Nanobody substitutions against a Bradyrhizobium zinc finger/thioredoxin putative domain-containing protein

The target is a zinc finger/thioredoxin putative domain-containing protein from Bradyrhizobium, or possibly one domain of it.

Target sequence: MSFVQIQCTRCKTMFRDRAGRLQDGYSRQCPCCEVVLFFADDAQHPFIKRAMQSARQARREQREAEAIRIAAPAEPRVAPRSRSSSTGRSRVLGRSE

Starting nanobody: QVQLVESGGGLVQAGGSLRLSCAVSGRTSSIIAYGWFRQAPGKEREFVAGIIVRDDRTYVADSAKGRFTISRDNAKNSVYLQMDSLKPEDTALYYCAAIRPRYGFSFSDESDYDYWGQGTQVTVSS

The site centres on two target strands, Gly25 to Gln29 and Val36 to Phe38. The starting binder meets the first with CDR2 and pairs with the backbone of the second through CDR3. Numbering is sequential along each chain, with no antibody scheme applied. All structures and effects on binding are computed by a predictive model, not measured.

1. Binder substitutions Ile52 to Asn, Phe105 to Leu and Phe107 to Ile together rank worse than the starting design. Both CDR3 phenylalanines originally rest on target Val36, with Phe105 also bonded to its backbone, while Ile52 grazes target Ser27 and Val36. The candidate cannot be placed reliably, so poorer coverage of Val36 by smaller side chains is only a possible explanation.

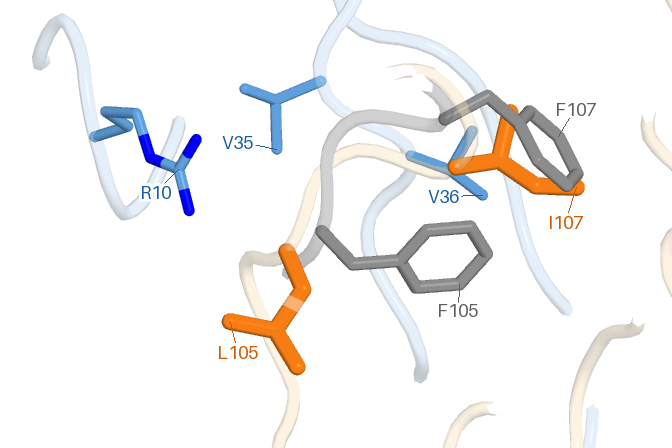
Phe105 to Leu and Phe107 to Ile, overlaid on the earlier pose, with old side chains gray, new ones orange, and target Arg10, Val35 and Val36 blue. Here and below, any dashes link polar atoms that lie close in one sampled model; the text goes by what most predictions agree on, which may be fewer bonds.

2. Ile52 to Phe, Asp55 to Pro and Gly104 to Glu are predicted to improve binding greatly, making this the running best. Where Gly104 only brushed the target, Glu104 forms a salt bridge with Arg10, hydrogen-bonds to Thr9 and lies against Val35. Phe52 sits more closely on target Ser27 and Val36, and Pro55, unlike the aspartate, engages Tyr26 and Ser27. Binder Arg54 gains a backbone-to-backbone hydrogen bond with Ser27. Charge pairing and a stiffer CDR2 may both contribute, but their effects cannot be separated.

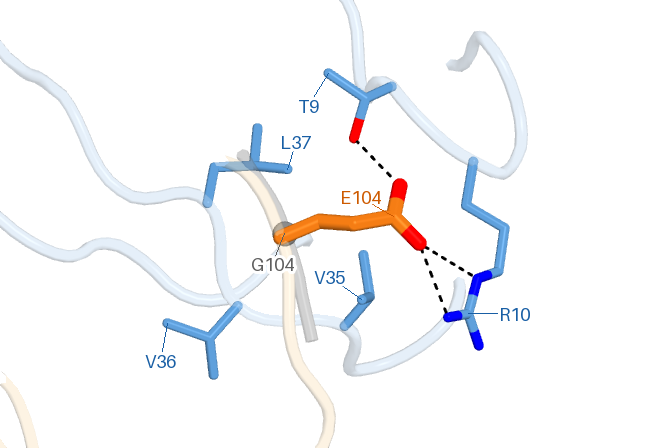
Gly104 to Glu, with target Thr9, Arg10, Val35, Val36 and Leu37.

3. Ile31 to Pro with Arg57 to Ile ranks far worse than the running best. Position 31 has no stable target contact either way. Arg57 gives up a salt bridge with target Glu97, and the isoleucine hardly reaches Ser27. Binder Arg54 also loses its bonds to the backbone of target Asp24 and Ser27, suggesting that one or both substitutions unsettle CDR2.

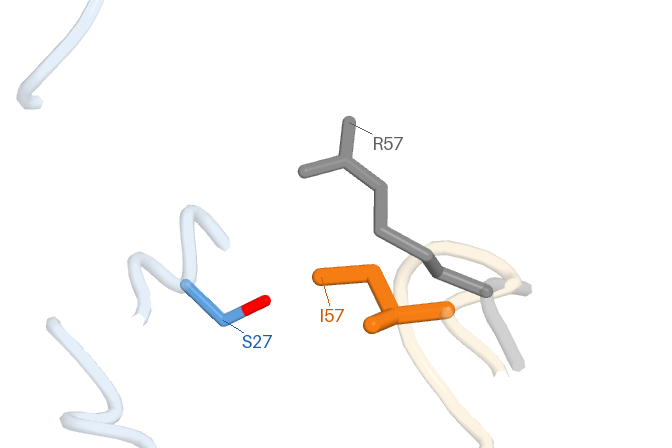
Arg57 to Ile near target Ser27, with the old binder overlaid on the new pose.

4. With Tyr103 to Leu and Glu104 to Leu, the binder is predicted to bind much more weakly. Tyr103 had lain against target Thr9 and His45 while pairing with the Phe38 backbone. Leucine offers neither that ring nor the carboxylate with which Glu104 holds target Thr9 and Arg10. Either loss could matter, but there is no dependable pose to inspect.

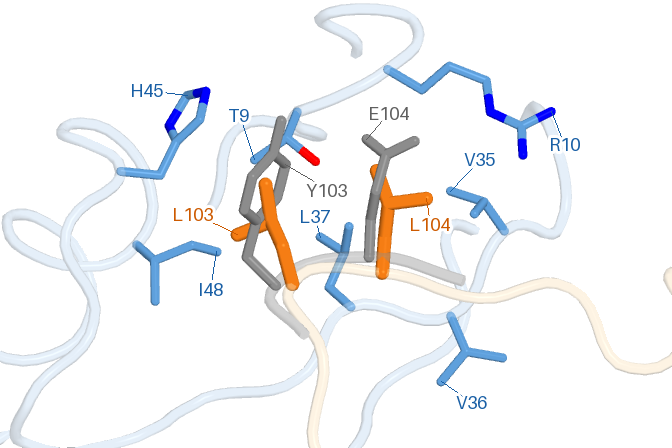
Tyr103 to Leu and Glu104 to Leu, with target residues including Thr9, Arg10, His45 and Ile48.

5. Pro55 to Ile, Tyr59 to Arg and Arg102 to Tyr are predicted to impair binding. Arg59 turns a faint contact with target Gln29 into a hydrogen bond, and position 102 stays at the fringe of Phe38. However, Ile55 loses the proline's hold on target Tyr26 and Ser27, and binder Arg54 loses its bonds to Asp24 and Ser27. These losses plausibly outweigh the new bond.

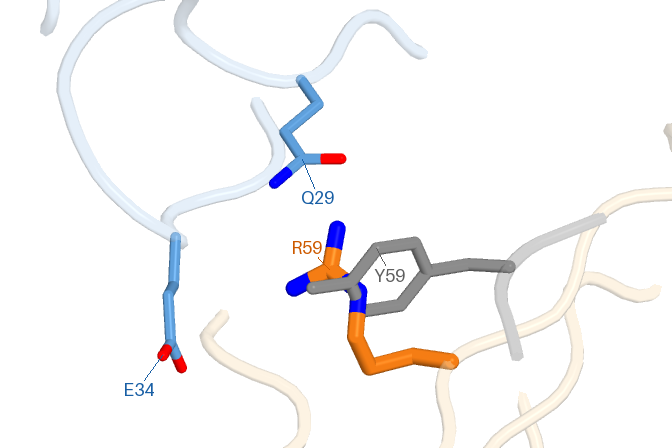
Tyr59 to Arg, with target Gln29 and Glu34.

6. Arg54 to Gly with Pro55 to Asn ranks far worse. The old pair covers the target from Asp24 to Ser27, whereas neither replacement keeps a lasting contact. Both allow more backbone freedom, which may loosen CDR2. A new salt bridge from binder Asp109 to target Arg10 does not compensate.

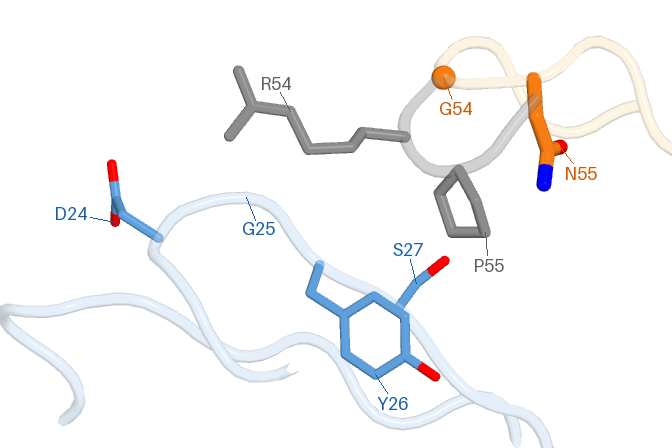
Arg54 to Gly and Pro55 to Asn, with target Asp24, Gly25, Tyr26 and Ser27.

7. The candidate with Arg54 to Pro, Tyr59 to Asn and Pro101 to Leu ranks worse. All three positions disengage, giving up target Asp24 through Ser27, a light touch on Gln29, and Phe38, respectively. Binder Pro55 also leaves Tyr26 and Ser27. Proline restricts the backbone and lacks an amide hydrogen, so it may suit strand pairing poorly at position 54.

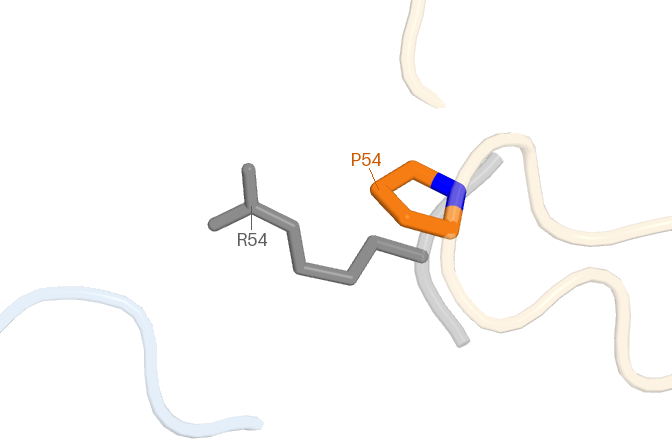
Arg54 to Pro, with the old binder overlaid on the new pose and no target residue near enough to draw.

8. Phe52 to Ser alone is predicted to improve binding and is carried forward. The ring had pressed against target Ser27 and Val36, while serine only skims Ser27. Binder Pro55 also loses its Ser27 contact, but Glu104 gains a hydrogen bond to the backbone of target Arg10. The local contacts do not explain the gain; perhaps a smaller residue lets the loops settle better.

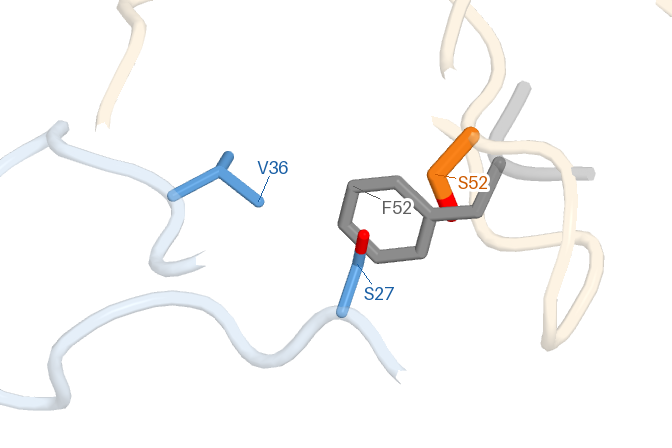
Phe52 to Ser, with target Ser27 and Val36.

9. Arg102 to Lys leaves predicted binding essentially unchanged, and the running best keeps arginine. Both residues are positive and only graze target Phe38, consistent with a conservative change at a peripheral position.

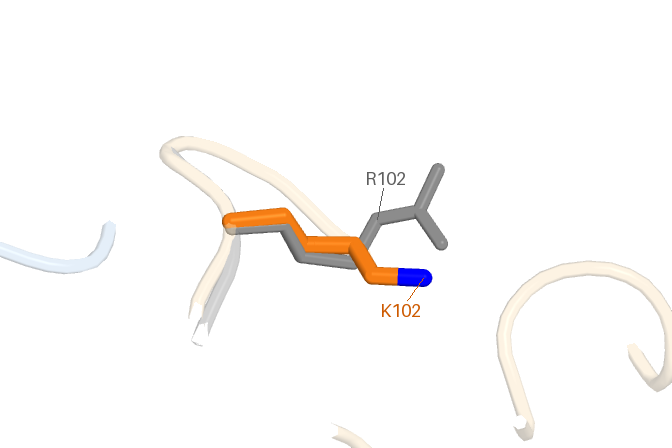
Arg102 to Lys, with no target residue near enough to draw.

10. Ile32 to Val, Pro101 to Thr and Glu104 to Ser are predicted to impair binding severely. In the running best, Ile32 and Pro101 both lean on target Phe38, and Glu104 engages Thr9, Arg10 and Val35. Serine is short and cannot form the salt bridge, while the other substitutions may weaken the nonpolar cover of Phe38. Both explanations are tentative because no reliable complex emerges.

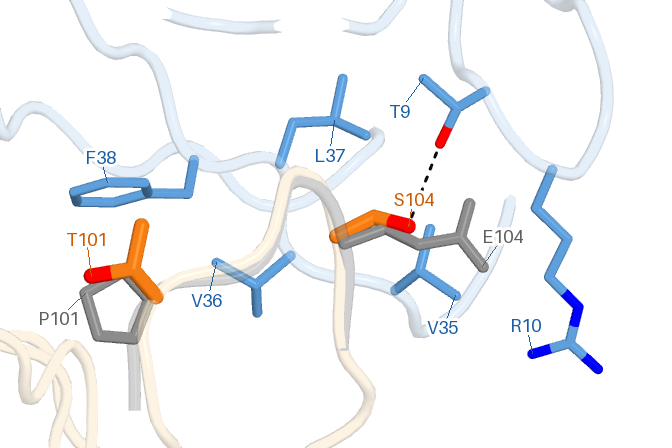
Glu104 to Ser and Pro101 to Thr, with target residues including Thr9, Arg10, Val35 and Phe38.

11. Pro101 to Val with Tyr103 to Arg ranks far worse. Valine preserves the contact with target Phe38, and Arg103 retains both the backbone pairing there and the His45 contact. Lost are the tyrosine's contact with target Thr9 and the bond from binder Glu104 to the Arg10 backbone. A flexible, positive side chain may fit less well than a ring so near Arg10.

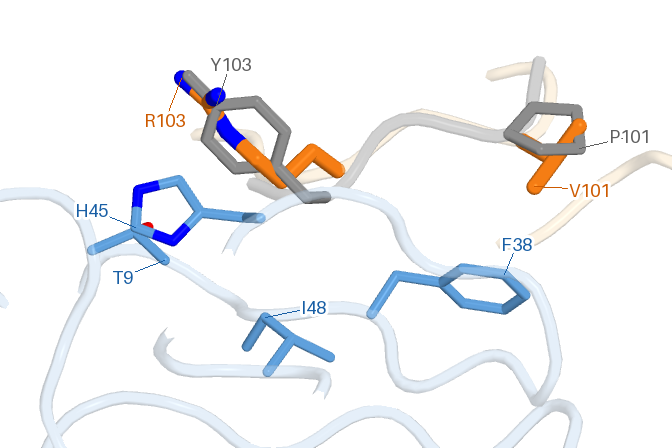
Tyr103 to Arg and Pro101 to Val, with target Thr9, Phe38, His45 and Ile48.

12. With Arg57 to Leu and Phe105 to Val, the binder is predicted to bind far more weakly. Arg57 has no persistent partner in the running best, and leucine only brushes target Ser27 through Gln29. Val105 keeps the backbone bond to target Val36 but shifts its packing from Val36 to Phe38, while binder Glu104 loses contact with Val35. This suggests that position 105 needs side-chain coverage as well as backbone pairing.

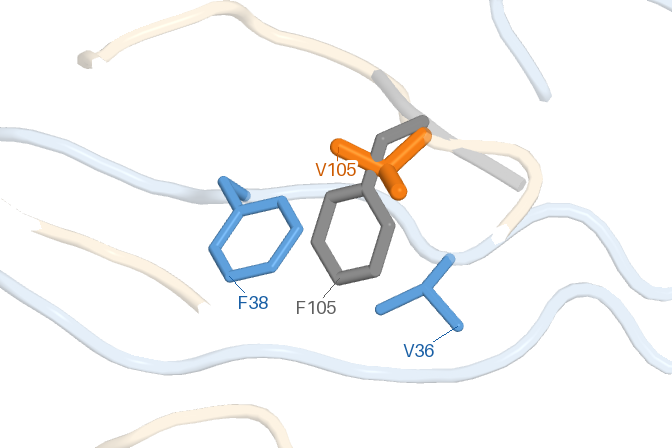
Phe105 to Val, with target Val36 and Phe38.

13. Pro55 to Phe on its own ranks far worse. Either residue lies against target Tyr26, but with phenylalanine the backbone bond between binder Arg54 and target Ser27 disappears. Proline's value therefore probably lies in shaping the loop for that bond, which a larger hydrophobic surface does not replace.

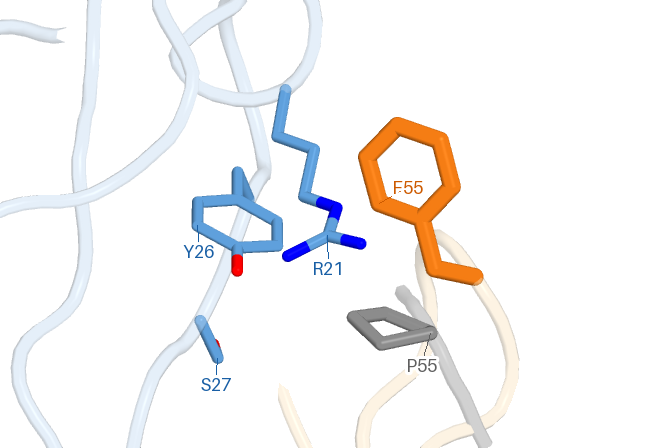
Pro55 to Phe, with target Arg21, Tyr26 and Ser27.

14. Pro55 to Leu, Arg57 to Tyr and Ser106 to Arg are predicted to impair binding. Leu55 still meets target Tyr26 and Tyr57 adds a hydrogen bond to Gln29, but binder Arg54 again loses its pairing with Ser27. Position 106 trades a hydrogen bond with target Glu34 for contact with Val35, and brings a positive charge close to Arg10, where repulsion is likely.

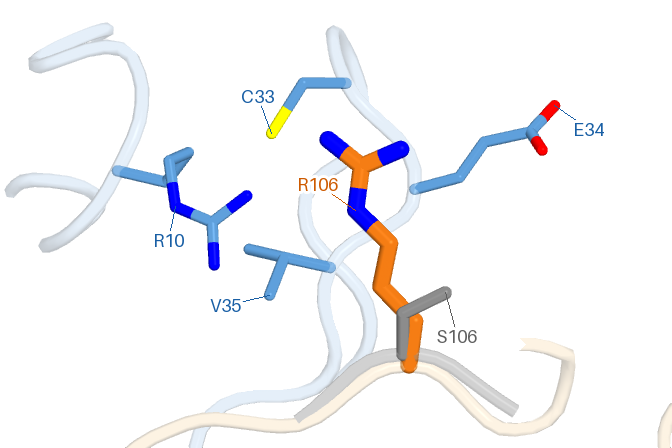
Ser106 to Arg, with target Arg10, Cys33, Glu34 and Val35.

15. The candidate with Arg54 to Asn and Arg57 to Ile is predicted to bind more tightly and becomes the running best. Asn54 keeps the pairing with target Ser27 and bonds to the backbone of Gly25 instead of Asp24. Ile57 nestles against Ser27 and Arg28, where arginine had no lasting contact, and binder Tyr59 gains a hydrogen bond to target Glu34. Shedding positive charge near Arg28 may help. Ile57 also appears in candidate 3, where the Ser27 pairing is lost, so any benefit seems to depend on its surroundings.

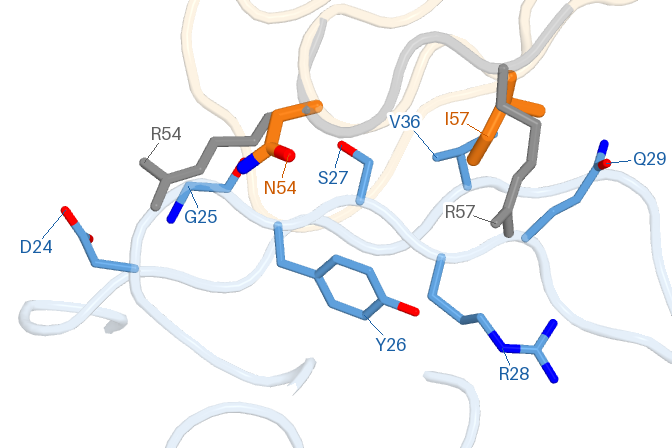
Arg54 to Asn and Arg57 to Ile, with target Asp24 through Gln29 and Val36.

16. Asn54 to Thr with Tyr59 to Asn ranks about the same and is not carried forward. Thr54 loses the contacts with target Gly25 but retains the backbone bond to Ser27. Asn59 gives up the hydrogen bond to target Glu34 and only just reaches Gln29. The lost contacts appear dispensable while the Ser27 pairing holds.

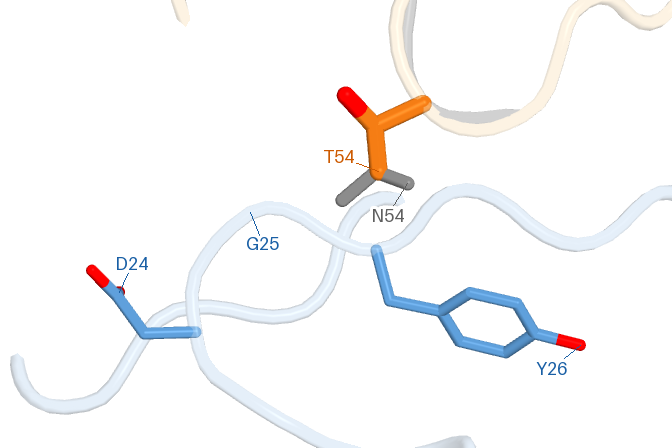
Asn54 to Thr, with target Asp24, Gly25 and Tyr26.

The overall best is candidate 15, which ranks far better than the starting design and has a confidently predicted interface. It carries Ile52 to Ser, Arg54 to Asn, Asp55 to Pro, Arg57 to Ile and Gly104 to Glu.

Final sequence: QVQLVESGGGLVQAGGSLRLSCAVSGRTSSIIAYGWFRQAPGKEREFVAGISVNPDITYVADSAKGRFTISRDNAKNSVYLQMDSLKPEDTALYYCAAIRPRYEFSFSDESDYDYWGQGTQVTVSS

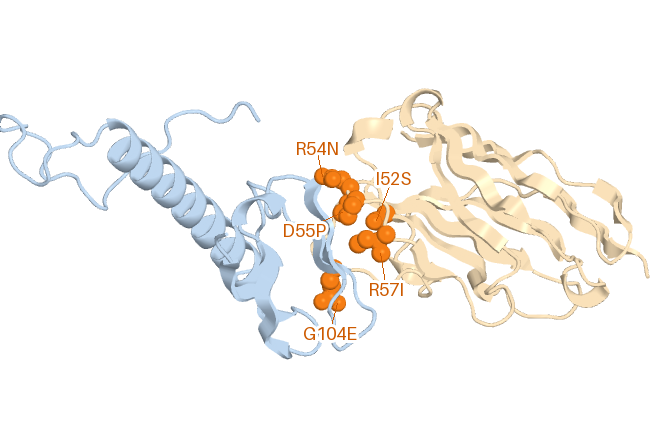
The whole final complex, with the target pale blue, the binder pale orange and side chains that differ from the start as orange spheres.

The predictions favor a binder that pairs with the backbone of both target strands. In CDR3, they favor aromatic Tyr103 and Phe105, bonded to target Phe38 and Val36 respectively, with acidic Glu104 between them reaching Thr9 and Arg10. Nonpolar binder residues complete this patch: Ile32 and Pro101 on target Phe38, and Phe107 on Val36. In CDR2, they favor small serine over phenylalanine at 52, proline at 55, and a residue such as asparagine or threonine at 54 that maintains the bond to target Ser27, accompanied by isoleucine at 57. Binder positions 59 and 102 appear more tolerant. The predictions argue against replacing Pro55 and, less certainly because the substitutions come in groups, against glycine or proline at 54, removing the CDR3 rings at the interface or the acid at 104, and adding positive charge near target Arg10.